# Fitting an antibody to an acidic site on a Vibrio YqcC-like protein

The chemical problem at this site was how to cover a surface rich in carboxylates, which are costly to strip of water unless they get polar partners in return. The target, a YqcC-like domain-containing protein from Vibrio, presented them on helices, alongside a few hydrophobic side chains and some loop backbone.

Target sequence: MANNQQMKVFLEQLTGQMRVLQLWQSTRPDKHLLESNQPFAVDTLQPHEWLQWIFIPKMADLIEREMPLPTGFCLTPYFEESWKSNHEYHELIDLIRAIDEECA

Starting antibody Fv: VH: EVQLVQSGAEVKKPGESLKISCKGSGYDFTRRYIGWVRQMPGKGLEWMGIIFPGGGIILYSPSFQGQVTISADKSITTAYLQWSSLKASDTAMYYCARTLGKSGSIGLGLWGQGTLVTVSS VL: DIVMTQTPLSSPVTLGQPASISCRSSQSLVSVIGKNRLSWLQQRPGQPPRLLIYEASKRASGVPDRFSGSGAGTDFTLKISRVEAEDVGVYYCMQGRHDPHTFGGGTKVEIK

Structure prediction before any mutation:
Amino acid sequence: MANNQQMKVFLEQLTGQMRVLQLWQSTRPDKHLLESNQPFAVDTLQPHEWLQWIFIPKMADLIEREMPLPTGFCLTPYFEESWKSNHEYHELIDLIRAIDEECA
Amino acid sequence: EVQLVQSGAEVKKPGESLKISCKGSGYDFTRRYIGWVRQMPGKGLEWMGIIFPGGGIILYSPSFQGQVTISADKSITTAYLQWSSLKASDTAMYYCARTLGKSGSIGLGLWGQGTLVTVSS
Amino acid sequence: DIVMTQTPLSSPVTLGQPASISCRSSQSLVSVIGKNRLSWLQQRPGQPPRLLIYEASKRASGVPDRFSGSGAGTDFTLKISRVEAEDVGVYYCMQGRHDPHTFGGGTKVEIK
Repeated sequence: MANNQQMKVFLEQLTGQMRVLQLWQSTRPDKHLLESNQPFAVDTLQPHEWLQWIFIPKMADLIEREMPLPTGFCLTPYFEESWKSNHEYHELIDLIRAIDEECA
Repeated sequence: EVQLVQSGAEVKKPGESLKISCKGSGYDFTRRYIGWVRQMPGKGLEWMGIIFPGGGIILYSPSFQGQVTISADKSITTAYLQWSSLKASDTAMYYCARTLGKSGSIGLGLWGQGTLVTVSS
Repeated sequence: DIVMTQTPLSSPVTLGQPASISCRSSQSLVSVIGKNRLSWLQQRPGQPPRLLIYEASKRASGVPDRFSGSGAGTDFTLKISRVEAEDVGVYYCMQGRHDPHTFGGGTKVEIK
């Protein structure tokens, strides 16, 4: 069973790193862009937008409700491909790896 | 039983193409990376590249970029290593290996038996 | 690429005596969450490699407790407390922290 306290720490670190890298947005995307049925909302959102507006809020909500964390996702391959030319995001990808490892 | 089973030994001539396979069984093939490792006769291990069959991502060592093609067919749980034109220097043992856990960073926990490729005139 | 340097290249050992293998990386292998992305592999003669140790010090399933790993950052050690005949082979360190992943050159353990 994944550790909700450890996941909360990882989400806080992820948010912090996204702010440092200027990937954290102040304005939410239009509602319809958040309603994609595609994996990672690849048709409507950038990778960092999916993290900020879909993944982090969903995980934070589960933690707040003391719900089990999902184990059916794998984030790392998507972000490795998306950011393969963005060496400045290596710590961000390393956090994403830790999130995947926690939700094994 | 969780295992990786590789295709059999190959004897080839320079200039011929080759595709060797690595079939994973007993686990969810789409949730683990598969890496390829070369071992030239009497030499150490060389990391060639890695694929995530569930996402299609492929990363190559610079030494092997453009020299081989790594691919996977998740419908038959099989990863592949392919040459379009073999060289004598491609003579080696080739291993596939699966990562430990969902991340590619932890290590290579499960190994195939190896495929010996011999390329000579 | 990250250079992984193993010493010694060859370690002849009397049965029942300890063996110690060093691995040094050209850069730190510590992840952002403090884990050392260093593993040790064993390759017995004529066999594929086998995972012994991951995250510097954790034994893989089925690995005898005479194998232990230690170290952090750039310096790592594999120890075999009492070498047995089945321990003959070549031992490799491997780093998974930086792309591309790289292996050490290997250390041959043999019975003298």

All structures and binding changes here were computed by a predictive model, and none was measured. Each trial was built on the best design so far, called the parent. H: and L: mark the antibody's heavy and light chains, each numbered sequentially, and residues without a prefix belong to the target.

## 1. L:V32F

With L:V32F, the binder was predicted to be looser than the parent. In CDR-L1, L:Val32 had rested against Glu91, Asp94 and Leu95 while its backbone hydrogen-bonded to Asp94. The variant could not be placed reliably on the target, so crowding by the larger ring was only a plausible explanation. Valine stayed.

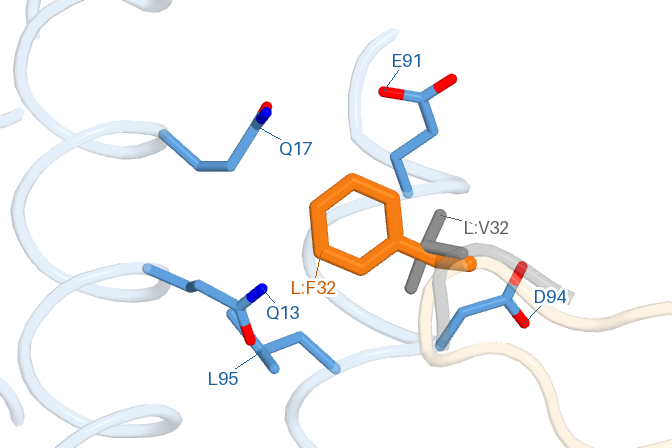
L:V32F, with the old side chain in gray, the new one in orange, and target Gln13, Gln17, Glu91, Asp94 and Leu95 in blue. In every panel, a dashed line is a polar contact in that particular model; the discussion ignores those that don't recur across predictions.

## 2. H:I57F

The short version for H:I57F was much better predicted binding. The CDR-H2 isoleucine had touched Pro77, Glu80 and Glu81. Phenylalanine gave up Pro77 but kept the glutamates, and H:Tyr33 gained packing against Glu80. A flat ring may have covered the glutamates' methylene groups better while helping the tyrosine settle. This variant became the parent.

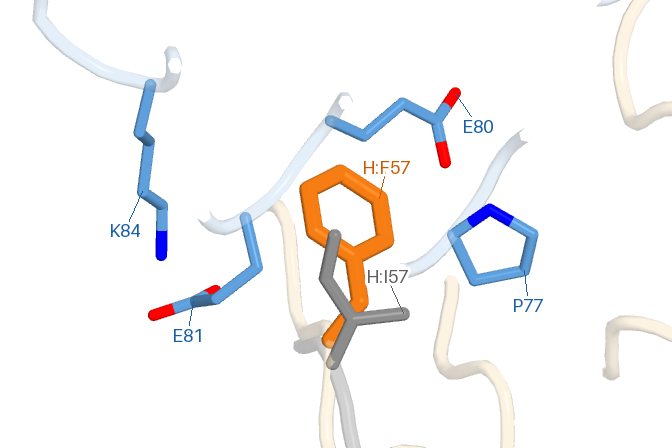
H:I57F beside target Pro77, Glu80, Glu81 and Lys84.

## 3. H:K102S + H:S103L

Set against the parent, H:K102S + H:S103L was predicted to underperform badly. In CDR-H3, H:Lys102 had hydrogen-bonded to the backbone of Phe73 and Cys103, and H:Ser103 to Glu101. No dependable pose emerged. Serine lacks lysine's reach and leucine has no hydroxyl, so either substitution could have broken this polar network.

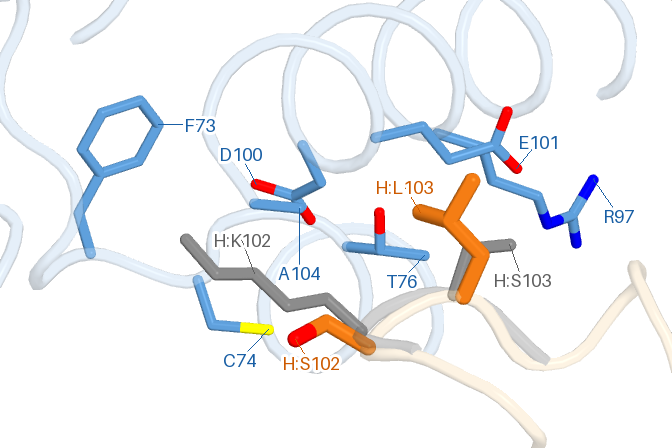
H:K102S + H:S103L laid onto the parent's pose, near target Phe73, Cys74, Arg97, Asp100 and Glu101.

## 4. H:F52M

In the computational screen, H:F52M was predicted to weaken binding sharply. H:Phe52 in CDR-H2 had lain against Cys74 and Pro77, a nonpolar patch, and with methionine the binding geometry became uncertain. Since methionine is also hydrophobic, the ring's shape and rigidity probably mattered, consistent with the common tendency of aromatics to stack on proline.

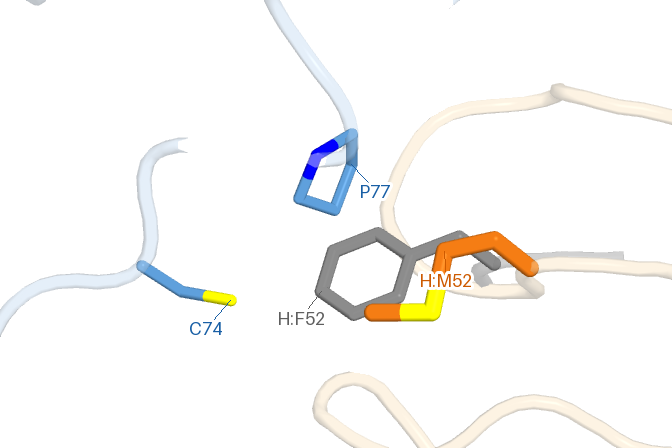
H:F52M with target Cys74 and Pro77.

## 5. H:G56P

H:G56P gave a binder modelled as tighter than the parent. Glycine at this CDR-H2 position had made no consistent contact, whereas proline packed against Glu81, next to H:Phe57. The added surface may have been enough, although proline could also have stiffened the loop. The substitution was carried forward.

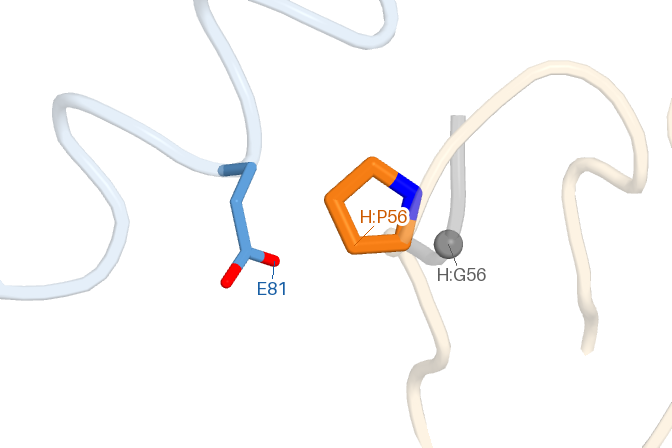
H:G56P next to target Glu81.

## 6. H:S103Y

For H:S103Y, the prediction came down to much worse binding. H:Ser103 had fitted against Arg97 and Glu101 and hydrogen-bonded to the latter. Tyrosine also carries a hydroxyl, but at the far end of a bulky ring. It probably could not fit the same space, though there was no trustworthy pose to confirm that.

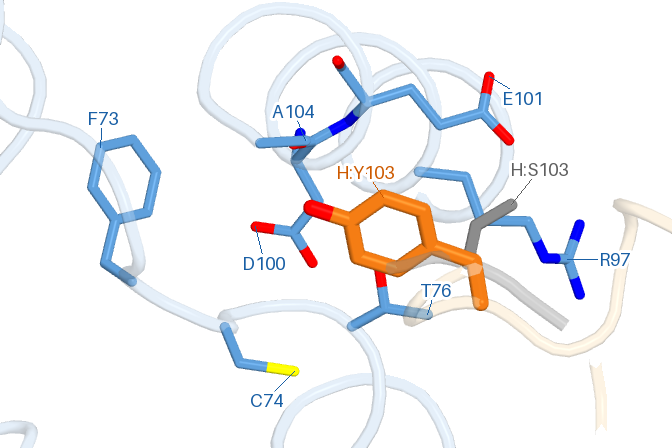
H:S103Y among target residues including Thr76, Arg97, Asp100 and Glu101.

## 7. H:K102Y + L:R97M

The pair H:K102Y + L:R97M fell far below the parent in predicted binding. H:Lys102 had hydrogen-bonded to the backbone of Thr71, Phe73 and Cys103, while tyrosine merely leaned on Ala104. H:Ser103 also lost its packing against the target's Arg97. In CDR-L3, the antibody's own L:Arg97 had formed a salt bridge with Asp94, which methionine only grazed. Both substitutions removed polar interactions, and this trial could not divide the blame.

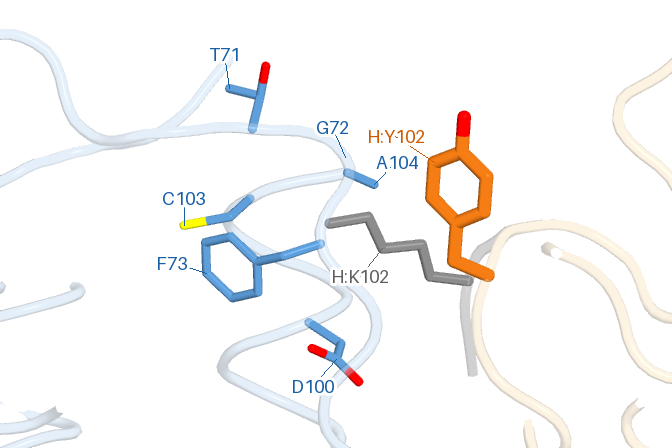
H:K102Y, from this pair, with target Thr71, Phe73, Cys103 and Ala104.

## 8. H:I58L + L:S31T

The screen predicted that H:I58L + L:S31T would weaken binding. In CDR-H2, H:Leu58 kept the backbone hydrogen bond to Lys84, and in CDR-L1, L:Thr31 packed against Asp94, which serine had only brushed. Elsewhere, H:Ser105 traded its hydrogen bond to Arg97 for packing. These modest shifts did not clearly explain the loss, and neither substitution was kept.

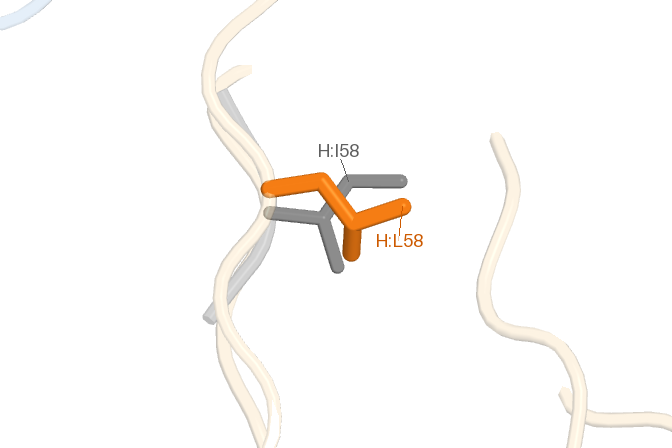
H:I58L, with no target residue near enough to be drawn.

## 9. L:V32M + L:I33M

A binder carrying L:V32M + L:I33M was expected to be looser than the parent. L:Met32 kept Glu91 and Asp94, including the backbone hydrogen bond, but exchanged Leu95 for Gln17. L:Met33 retained isoleucine's contacts with Phe10 and Ala98 and added Gln13 and Leu95. The wider reach did not pay, perhaps because flexible methionines cost more to order than compact, branched side chains.

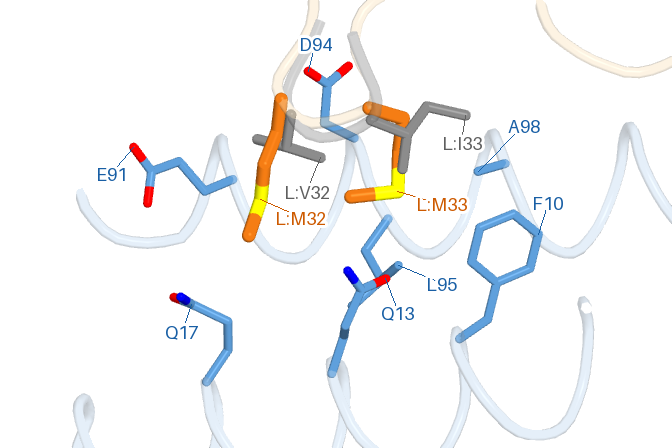
L:V32M + L:I33M with target Phe10, Gln13, Gln17, Glu91, Asp94, Leu95 and Ala98.

## 10. H:K102Y

In short, H:K102Y alone meant far worse predicted binding. Tyrosine lay against Gly72, Cys74 and Ala104 but made none of lysine's hydrogen bonds to the target backbone, and H:Ser103 again lost its packing against Arg97. This substitution was therefore sufficient for a large loss, leaving the separate effect of L:R97M in trial 7 unknown. Ring packing apparently could not replace an ammonium group donating to backbone carbonyls.

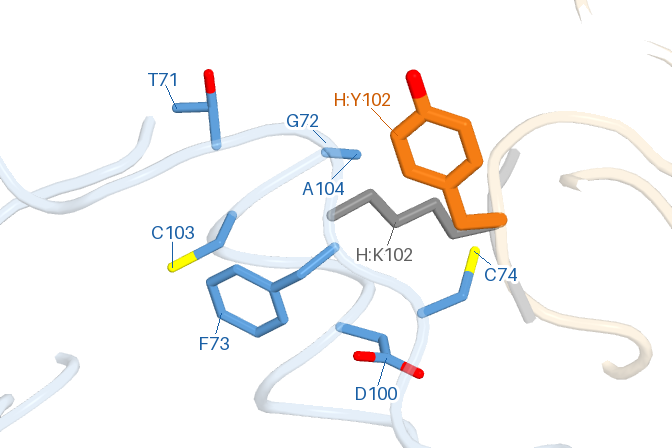
H:K102Y alone, near target Thr71, Gly72, Phe73, Cys74, Cys103 and Ala104.

## 11. H:S105A + H:I106Q

Compared with the parent, H:S105A + H:I106Q was computed to perform better. In CDR-H3, H:Ser105 had hydrogen-bonded to Arg97, whereas alanine only skimmed Arg97 and Glu101. H:Gln106 packed against Glu101 as isoleucine had, and H:Lys102 lost its contact with Ala104. The contacts alone did not account for the gain. A polar amide may have been a better neighbor for the carboxylate, but neither substitution was tested alone. Both entered the parent.

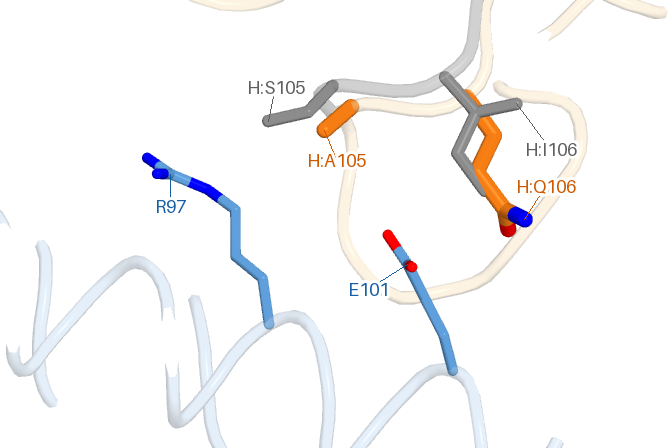
H:S105A + H:I106Q beside target Arg97 and Glu101.

## 12. H:F57L + H:K102R

Computationally, H:F57L + H:K102R weakened binding by a wide margin. H:Leu57 touched Pro77, Glu80 and Glu81, much like the isoleucine that phenylalanine had replaced. H:Arg102 kept the hydrogen bond to the Cys103 backbone but bonded to Gly72 in place of Thr71 and Phe73. The missing ring, the different geometry of the guanidinium group, or both could have been responsible, even though hydrophobic character and charge were preserved.

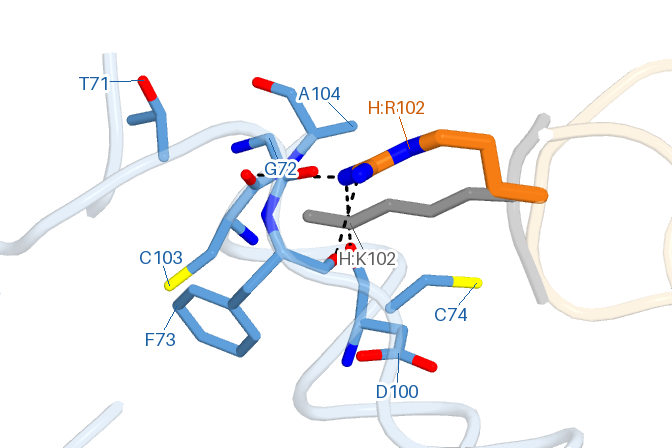
H:K102R with target Thr71, Gly72, Phe73, Cys103 and Ala104.

## 13. H:P56E + H:S103Y

H:P56E + H:S103Y left the modelled binder much looser than the parent. H:Pro56 had packed against Glu81 and H:Ser103 had hydrogen-bonded to Glu101, but the variant's contacts could not be established. H:S103Y had already done poorly alone and might explain the whole drop. A new carboxylate near Glu81 could have added repulsion.

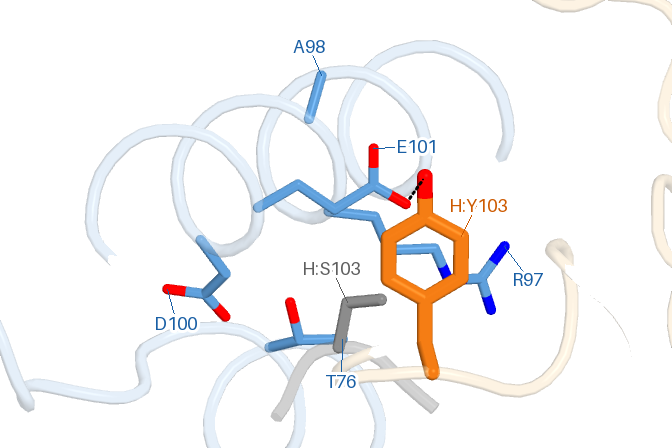
H:S103Y, from this pair, near target Thr76, Arg97, Ala98, Asp100 and Glu101.

## 14. H:K102L

The brief answer for H:K102L was worse predicted binding. Leucine touched Gly72 and Ala104, giving up lysine's packing against Cys74 and Asp100 along with its hydrogen bonds to the target backbone. The penalty was smaller than with tyrosine, possibly because leucine was easier to accommodate, but it again pointed to the value of lysine's polar tip.

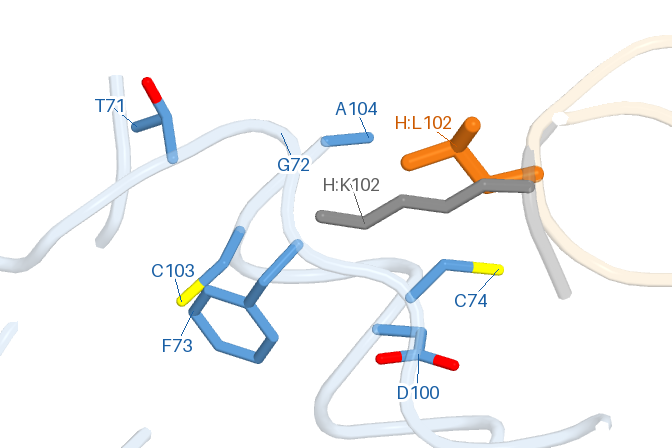
H:K102L among target Thr71, Gly72, Phe73, Cys74, Asp100, Cys103 and Ala104.

## 15. H:P56F + L:I33V

The set H:P56F + L:I33V roughly matched the parent in predicted binding. H:Phe56 took over proline's contact with Glu81, and L:Val33 still reached Phe10 and Ala98. Both positions seemed to allow some change in size when the contacts survived, although a gain at one could have hidden a loss at the other. The parent was retained.

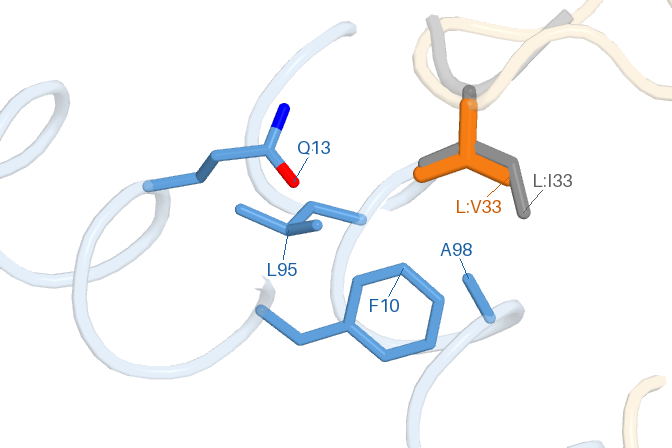
L:I33V with target Phe10, Gln13, Leu95 and Ala98.

## 16. H:Y33D + H:P56N

In the screen, H:Y33D + H:P56N was predicted to weaken binding greatly. H:Tyr33 in CDR-H1 had packed against Pro77 and Glu80 and hydrogen-bonded to Glu80, while H:Pro56 had covered Glu81. The variant had no convincing placement. Aspartate removed the ring and presumably put negative charge near Glu80, making it a reasonable suspect, but its effect could not be separated from asparagine's.

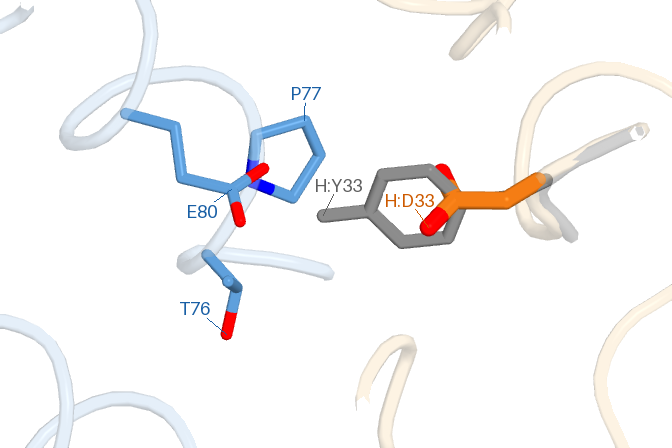
H:Y33D laid onto the parent's pose, beside target Thr76, Pro77 and Glu80.

## 17. H:F52L + L:R37E

With H:F52L + L:R37E, the binder was predicted to be far looser than the parent. Leucine removed the ring that had met Cys74 and Pro77, and glutamate reversed the charge of L:Arg37, a CDR-L1 salt-bridge partner of Glu101. Poorer packing and repulsion were both plausible, but the modelled complex was too uncertain to show either. Neither substitution was kept.

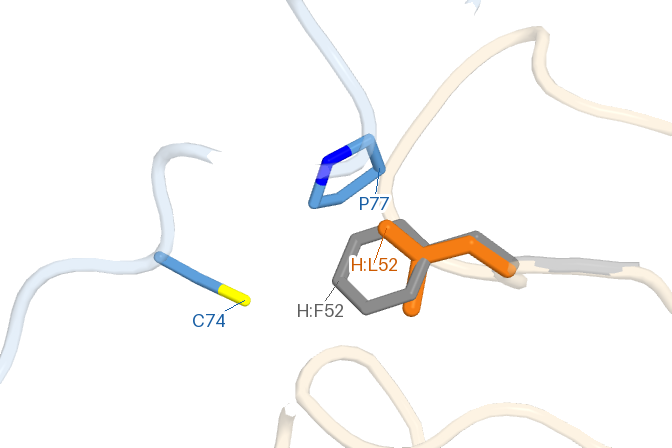
H:F52L laid onto the parent's pose, with target Cys74 and Pro77.

## What the predictions favored

The best design carried H:G56P + H:I57F + H:S105A + H:I106Q and was predicted to bind far better than the start, with a confidently modelled interface.

Final sequence: VH: EVQLVQSGAEVKKPGESLKISCKGSGYDFTRRYIGWVRQMPGKGLEWMGIIFPGGPFILYSPSFQGQVTISADKSITTAYLQWSSLKASDTAMYYCARTLGKSGAQGLGLWGQGTLVTVSS VL: DIVMTQTPLSSPVTLGQPASISCRSSQSLVSVIGKNRLSWLQQRPGQPPRLLIYEASKRASGVPDRFSGSGAGTDFTLKISRVEAEDVGVYYCMQGRHDPHTFGGGTKVEIK

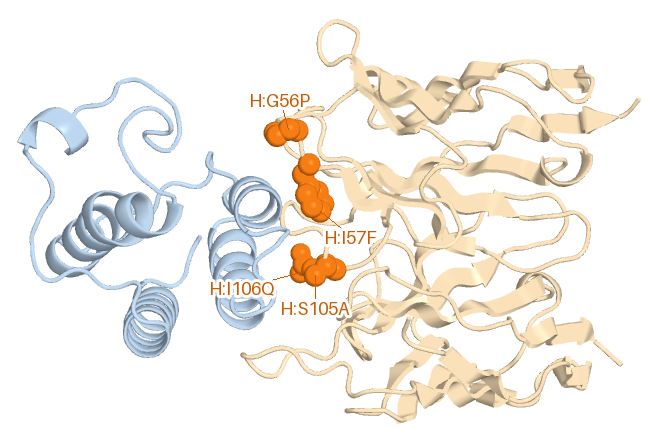
The whole final complex, with the target in pale blue, the binder in pale orange and side chains that differ from the start as orange spheres.

Along the target's stretch from Cys74 to Glu81, the predictions favored aromatic rings: H:Phe52 against Cys74 and Pro77, H:Phe57 across Glu80 and Glu81, and probably H:Tyr33 with its hydrogen bond to Glu80. Beside them, H:Pro56 supplied packing that glycine had not.

In CDR-H3, they favored H:Lys102 for reaching the backbone of Thr71, Phe73 and Cys103, and the small, polar H:Ser103 at Glu101. H:Ala105 and H:Gln106 were supported only as a pair.

On the light chain, compact hydrophobic residues were preferred, with L:Val32 near Leu95 and L:Ile33 on Phe10 and Ala98. Basic residues met the target's acids, L:Lys35 and L:Arg37 pairing with Glu101 and L:Arg97 with Asp94, though their individual contributions were never isolated. L:Glu55 remained close to Glu101, an untested source of possible repulsion.

The predictions argued against replacing the rings or H:Lys102, adding bulk at H:Ser103 or L:Val32 and, on the evidence of paired substitutions only, placing new acids opposite the target's glutamates.